# Antibody design against a bacterial UPF0033 domain-containing protein

The target was a bacterial UPF0033 domain-containing protein, with this sequence: MTQGPKVVNPDKHIDCIGLFCPMPIVKTREAMREMVLGQVLEMLSDDPGSDPDMRVWAERSGNELLEVSRARAIYRFLVRKTR

The starting antibody Fv, numbered sequentially along each chain, was: VH: EVQLVESGGGLVQPGGSLRLSCAASGFNFGLQIFNWVRQAPGKGLEWVGEIWNRFLKYTTHYAESVKGRFTISRDDSKNSLYLQMNSLKTEDTAVYYCAREDIWIETPDGQEPESFPWGQGTTVTVSS VL: DIVMTQTPLSLSVTPGQPASISCKSSQSRLSRLLDLLVNWVLQKPGQSPQRLIYEVSNRDSGVPDRFSGSGSGTDFTLKISRVEAEDVGVYYCMQSLNTITFGQGTKLEIK

All structures and outcomes here came from prediction, not measurement, and real binding may differ.

1. The first mutant, heavy-chain K57S/E106R, scored about level with its parent, the starting design, which was retained. Position 57 had no steady contact with either side chain. Glu106 had formed a salt bridge with the target's Arg55, whereas Arg106 paired with the target's Asp51 and kept the backbone hydrogen bond to its Val68. The new pairing may have offset the cost of placing a positive charge beside Arg55.

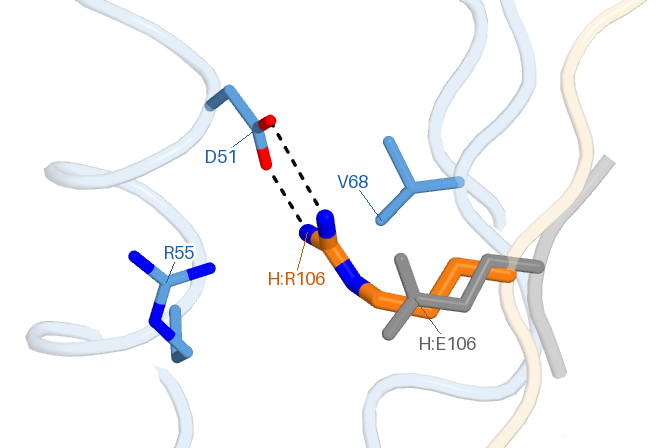
Heavy-chain E106R is shown with Asp51, Arg55 and Val68, with the old side chain in gray, the new one in orange and these target residues in blue. Each close-up shows one of several predicted models, with close polar atoms joined by dashes; the description keeps to bonds found in a majority of the models.

2. With light-chain L36E, predicted affinity increased, and this mutant became the parent. Leu36 had made no lasting contact, but the glutamate formed a salt bridge with the target's Arg70. A polar side chain able to engage that arginine probably suited the site better than leucine, even though light-chain Leu34 and Ser96 lost their contacts with the target's Ala73 and Arg72, respectively.

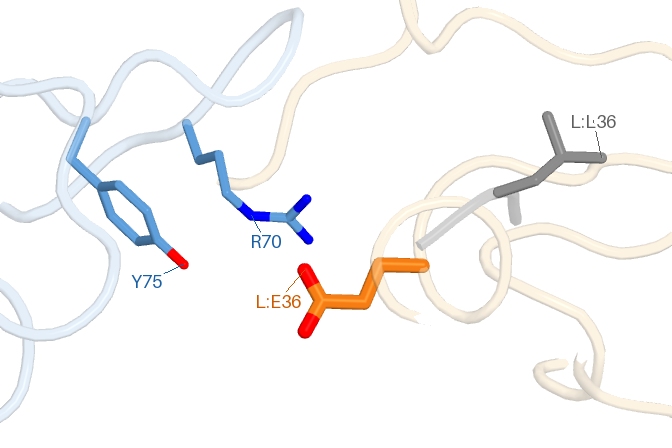
Light-chain L36E is shown with target Arg70 and Tyr75, the old binder laid onto the new pose.

3. Heavy-chain I105E was strongly disfavored by the calculation. Ile105, in CDR-H3, had rested against the target's Glu67 and Ser69. The mutant could not be placed reliably on the target, so there were no new contacts to interpret. Repulsion between the introduced carboxylate and Glu67 was a plausible cause.

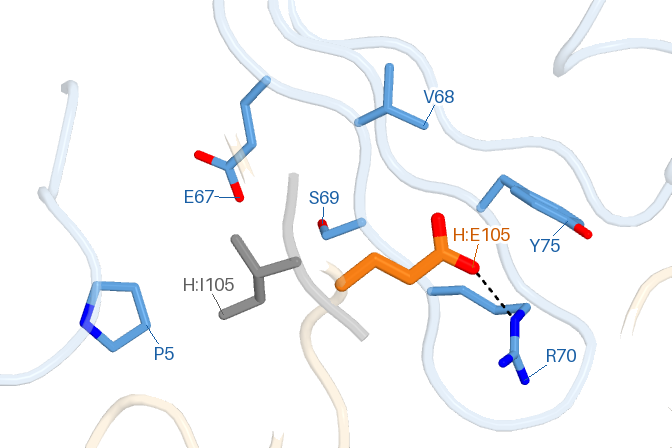
Heavy-chain I105E appears with target residues including Glu67, Val68 and Ser69.

4. Heavy-chain I105T left predicted affinity essentially unchanged, and the parent stayed. Threonine still lay against the target's Glu67, though no longer against Ser69. Like isoleucine, it is uncharged and branches close to the backbone, which may explain why it was tolerated.

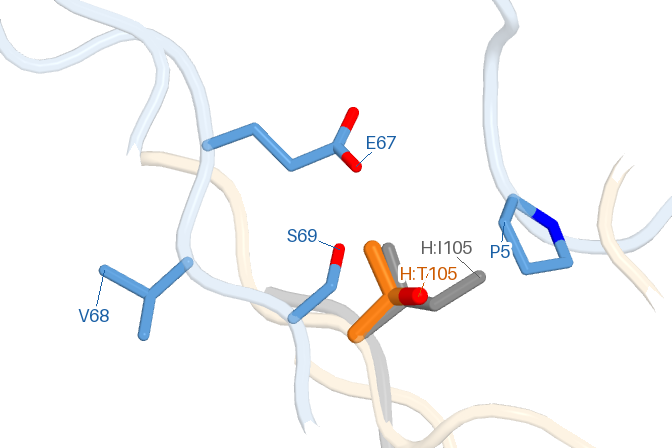
Heavy-chain I105T is drawn with target Pro5, Glu67, Val68 and Ser69.

5. The light-chain pair L33R/L37F improved the modelled interface and was carried forward. In the parent, Leu33 had no steady contact and Leu37 only grazed the target's Arg70. Now Arg33 lay against the target's Pro48, and Phe37 against its Arg72 and Ala73. The larger side chains seemed to extend CDR-L1 to surface that the leucines had missed, but neither replacement could be credited separately.

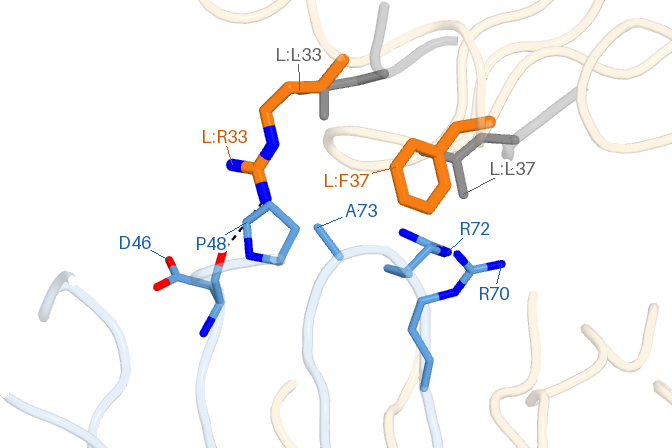
Light-chain L33R/L37F is shown with target Asp46, Pro48, Arg70, Arg72 and Ala73.

6. For heavy-chain I103D, predicted affinity was much lower. Ile103 had made a nonpolar contact with the target's Ala71, and the mutant yielded no trustworthy arrangement of the complex. Burying a carboxylate against an alanine methyl group would strip away its water without supplying a partner, a likely source of the penalty.

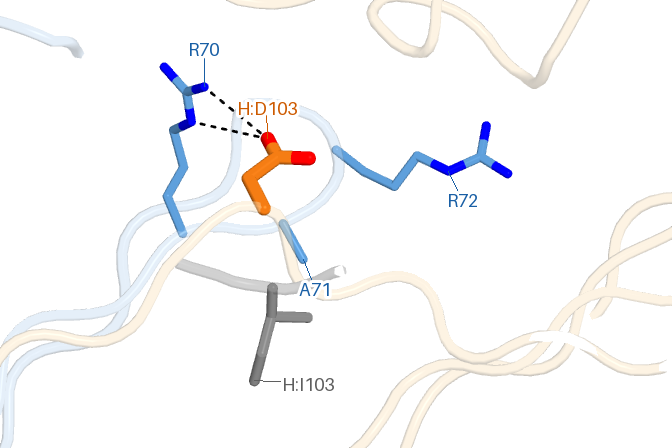
Heavy-chain I103D appears with target Arg70, Ala71 and Arg72.

7. Heavy-chain E114T scored far above the parent and took its place. Glu114, in CDR-H3, had no steady contact, and Thr114 merely brushed the target's Gln3, while heavy-chain Phe27 gained a contact with the target's Thr2. The shorter, neutral side chain may have helped the target's N-terminal segment settle against the antibody, although these modest contacts did not explain the size of the gain.

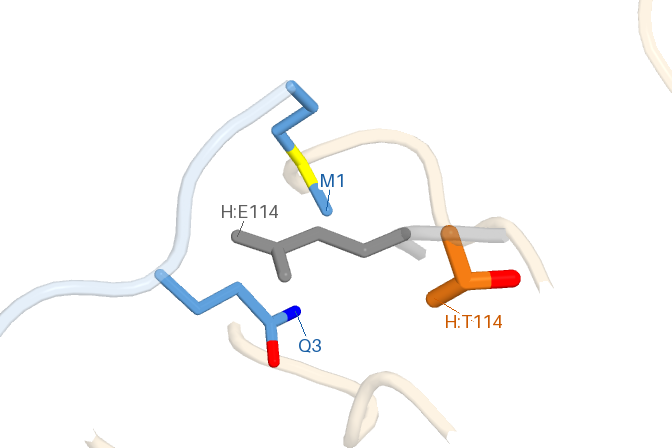
Heavy-chain E114T is drawn with target Met1 and Gln3.

8. With heavy-chain I103R, the modelled interface deteriorated sharply. Ile103 had touched the target's Ala71 and made a backbone hydrogen bond to its Gln3. Arginine formed a salt bridge with the target's Glu67 and a hydrogen bond to Ser69, but also approached the positive Arg76. The binding pose moved, and heavy-chain Phe27, Ile33 and Trp52 lost contacts. The new polar bonds apparently could not repay the disruption of a compact nonpolar fit.

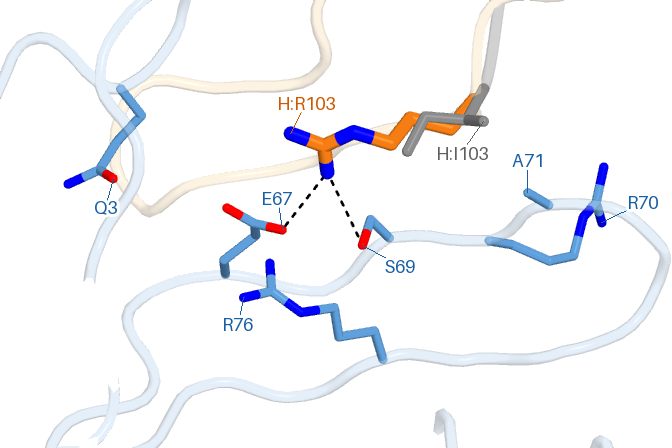
Heavy-chain I103R is shown with target residues including Glu67, Ser69, Ala71 and Arg76.

9. Heavy-chain R100F/E106Q scored far below the parent. Arg100 had only skimmed the target's Met1, and Phe100 found no steady partner. Gln106 kept the backbone bond to the target's Val68 but reduced the salt bridge with Arg55 to a hydrogen bond. Heavy-chain Glu101 also lost its salt bridge to the target's Arg72, which gained a backbone hydrogen bond from light-chain Thr99. Weaker charge pairing could account for the drop, though each replacement's share was unresolved.

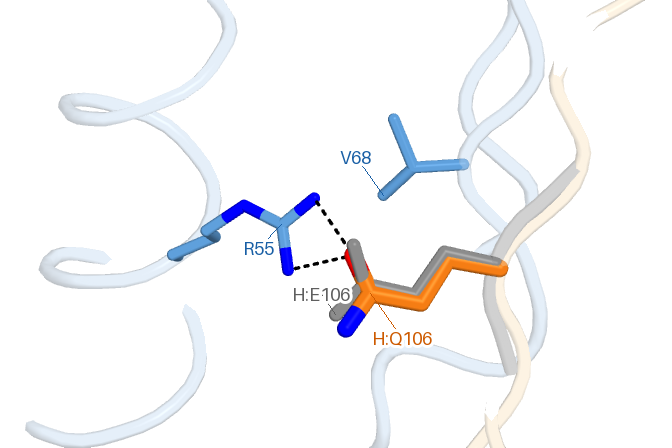
Heavy-chain E106Q appears with target Arg55 and Val68.

10. Light-chain E36Q made little difference to predicted affinity, so Glu36 was kept. Glutamine gave up the salt bridge with the target's Arg70, yet still lay against that residue and formed a hydrogen bond to the target's Tyr75. This suggested that a polar side chain of this length could serve here with or without a negative charge.

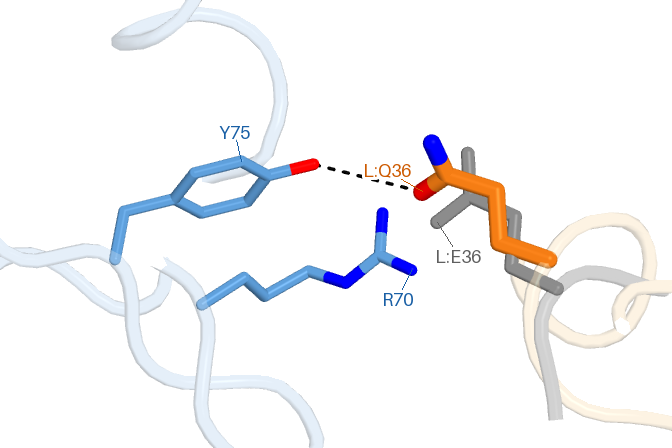
Light-chain E36Q is drawn with target Arg70 and Tyr75.

11. Heavy-chain L56W was disfavored by the calculation. Leu56, in CDR-H2, had rested on the target's Ile74, and tryptophan reached Ala71 and Arg76 as well. Light-chain Arg33 gained hydrogen bonds to the target backbone, but heavy-chain Phe27, Ile33 and Asn35 lost their contacts with the target's Thr2, Ala71 and Arg72. The bulky ring may have won its extra surface at the expense of existing interactions.

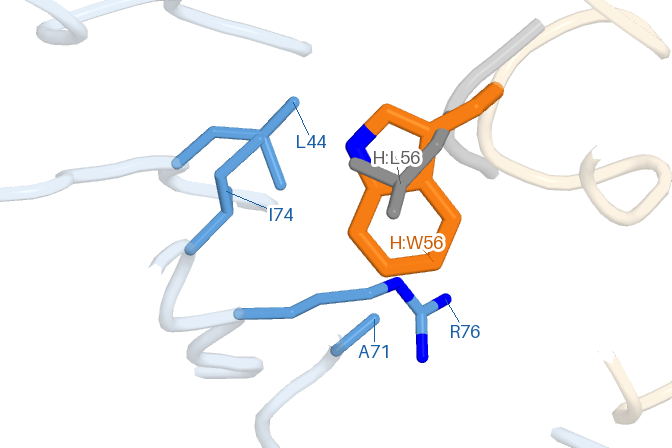
Heavy-chain L56W is shown with target Leu44, Ala71, Ile74 and Arg76.

12. Light-chain L97F scored on a par with the parent and was not adopted. In CDR-L3, phenylalanine made fuller contact with the target's Ala73 than leucine had, while heavy-chain Ile33 came away from the target's Ala71. The gain and the loss may have roughly cancelled.

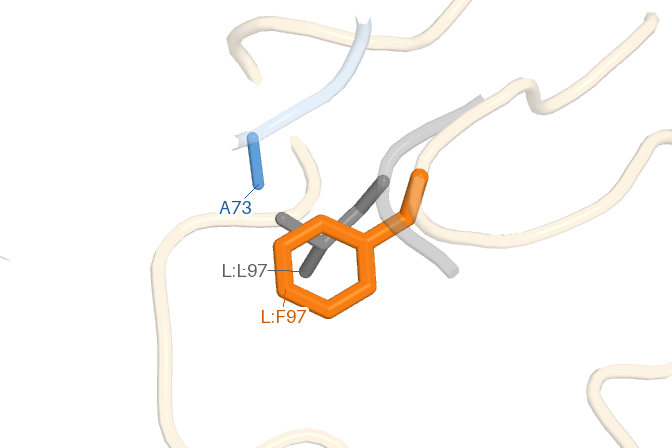
Light-chain L97F appears with target Ala73.

13. After heavy-chain E106Y, predicted affinity decreased steeply. Tyrosine preserved the backbone bond to the target's Val68 and added a hydrogen bond to its Arg70, but the salt bridge with Arg55 was gone. The antibody shifted, and heavy-chain Trp104 no longer lay against the target's Val68 and Ser69. Since the Arg106 mutant had found another salt bridge and held level, a charge pair here may have helped to position the loop.

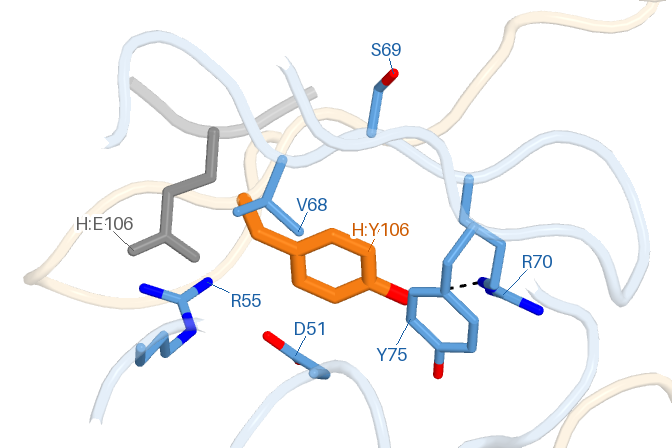
Heavy-chain E106Y is drawn with target residues including Asp51, Arg55, Val68 and Arg70.

14. Heavy-chain D102S/I105T made the modelled interface deteriorate greatly. Asp102 had contacted the target's Met1 and Gln3, whereas serine only grazed Arg70 and Ala71. Thr105 stayed against the target's Glu67 and Ser69 but lost Gln3. The pose changed, and heavy-chain Asn35 lost its hydrogen bond to the target's Arg72. The earlier tolerance of I105T cast suspicion on D102S, but that result came from a different parent, so either replacement could have loosened the hold on the target's N-terminus.

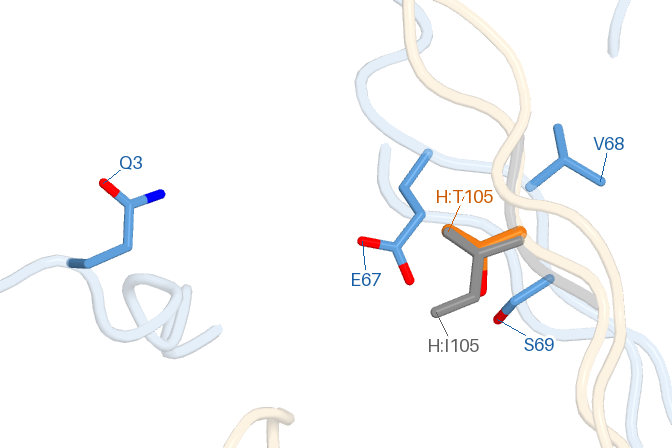
Heavy-chain I105T is shown with target Gln3, Glu67, Val68 and Ser69.

15. Light-chain L97Y was neither favored nor disfavored by the calculation, and leucine remained. Like phenylalanine, tyrosine settled against the target's Ala73 while heavy-chain Ile33 lost touch with the target's Ala71. There appeared to be room for an aromatic ring, but no net benefit from one.

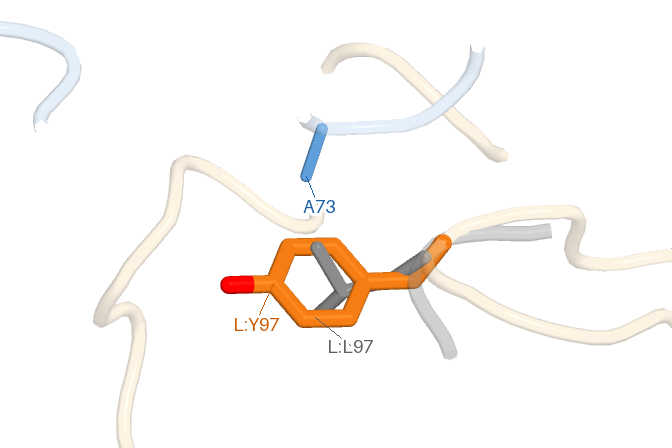
Light-chain L97Y appears with target Ala73.

16. With heavy-chain F55A, predicted affinity was lower. Alanine still contacted the target's Arg76, as phenylalanine had. Elsewhere, heavy-chain Trp52 and Ile105 gained contacts, but heavy-chain Phe27 and Ile33 lost theirs, and the salt bridge from light-chain Glu36 to the target's Arg70 disappeared. A ring offers arginine a broader surface than a methyl group does, and removing it may have unsettled the wider interface.

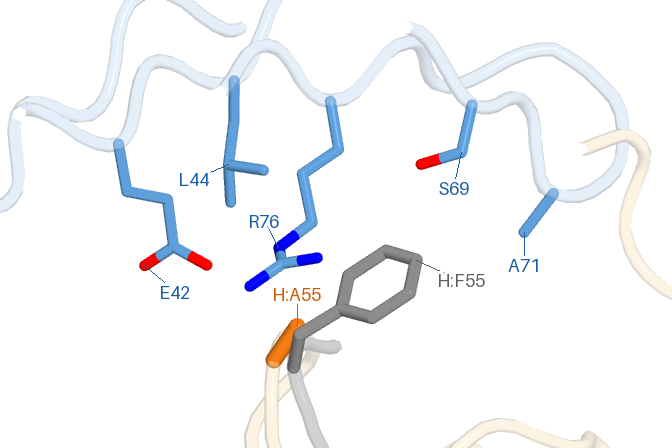
Heavy-chain F55A is drawn with target residues including Glu42, Leu44 and Arg76.

17. Heavy-chain Q32T/E106Q was heavily disfavored by the calculation. In CDR-H1, Thr32 lacked the contact that Gln32 had made with the target's Gln3, and Gln106 again offered the target's Arg55 only a hydrogen bond. The pose moved, and heavy-chain Phe27 and Trp52 lost contacts. Both mutants containing E106Q thus pointed to the value of a salt bridge, although that replacement was never tested alone.

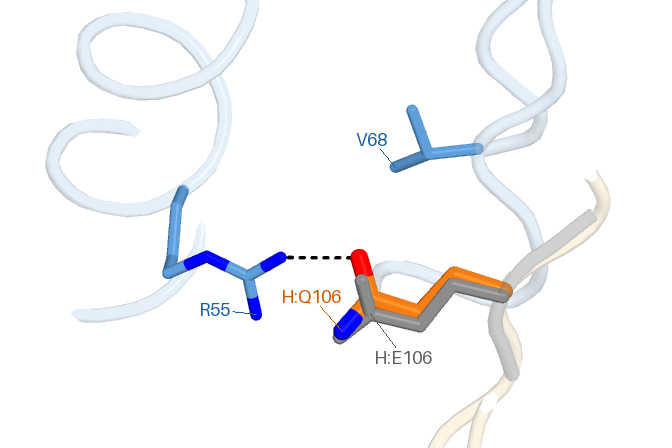
Heavy-chain E106Q is shown with target Arg55 and Val68.

18. Heavy-chain I103T scored far below the parent. Threonine made only glancing contact with the target's Arg70 and Ala71 and lost the backbone hydrogen bond to Gln3, while heavy-chain Phe27 parted from the target's Thr2. Taken with the aspartate and arginine results, this implied that the site depended on isoleucine's nonpolar bulk, and that branching alone was insufficient.

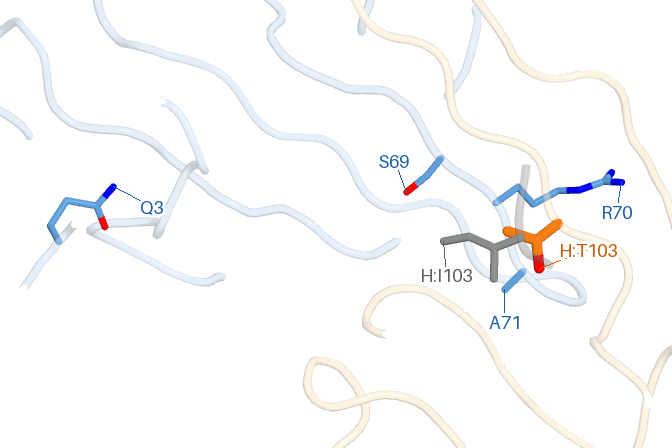
Heavy-chain I103T appears with target Gln3, Ser69, Arg70 and Ala71.

The best design was mutant 7, combining light-chain L33R/L36E/L37F with heavy-chain E114T. It scored far above the starting antibody, and its interface was predicted with confidence.

Its sequence was: VH: EVQLVESGGGLVQPGGSLRLSCAASGFNFGLQIFNWVRQAPGKGLEWVGEIWNRFLKYTTHYAESVKGRFTISRDDSKNSLYLQMNSLKTEDTAVYYCAREDIWIETPDGQEPTSFPWGQGTTVTVSS VL: DIVMTQTPLSLSVTPGQPASISCKSSQSRLSRRLDEFVNWVLQKPGQSPQRLIYEVSNRDSGVPDRFSGSGSGTDFTLKISRVEAEDVGVYYCMQSLNTITFGQGTKLEIK

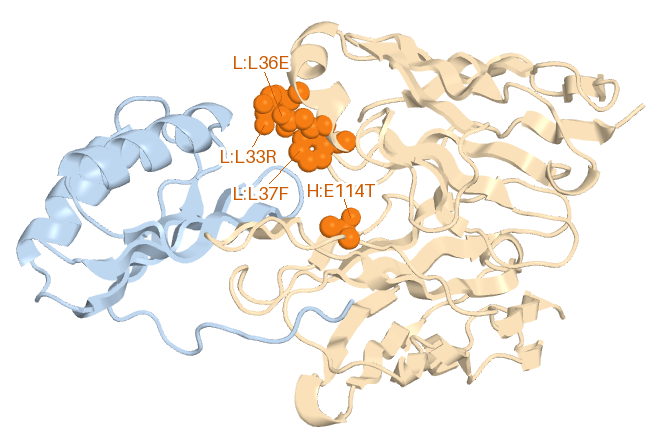
The whole final complex is shown with the target in pale blue, the antibody in pale orange and the side chains that differ from the start as orange spheres.

Against this target, the predictions favored a CDR-H3 running along the target's strand, with backbone hydrogen bonds from heavy-chain Trp104 and Glu106 to target Arg70 and Val68. Acidic side chains met the surrounding arginines: heavy-chain Glu106 paired with Arg55, heavy-chain Glu50 and Glu101 with Arg72, and light-chain Glu36 and Glu55 with Arg70. Glutamine served about equally well at light-chain position 36.

Around that core, they favored isoleucine at heavy-chain 103 against target Ala71, an uncharged branched residue at heavy-chain 105 beside target Glu67, and heavy-chain Phe55 and Leu56 against target Arg76 and Ile74. Light-chain Arg33 and Phe37 were favored as a pair, and threonine was preferred to glutamate at heavy-chain 114, near the target's N-terminus. Light-chain 97 accepted leucine, phenylalanine or tyrosine.

The heavy-chain changes to avoid, by these predictions, were charged or small polar residues at 103, glutamate at 105, loss of charge pairing at 106, alanine at 55 and tryptophan at 56. New local contacts were no guarantee of higher predicted affinity, especially when the rest of the interface moved to accommodate them.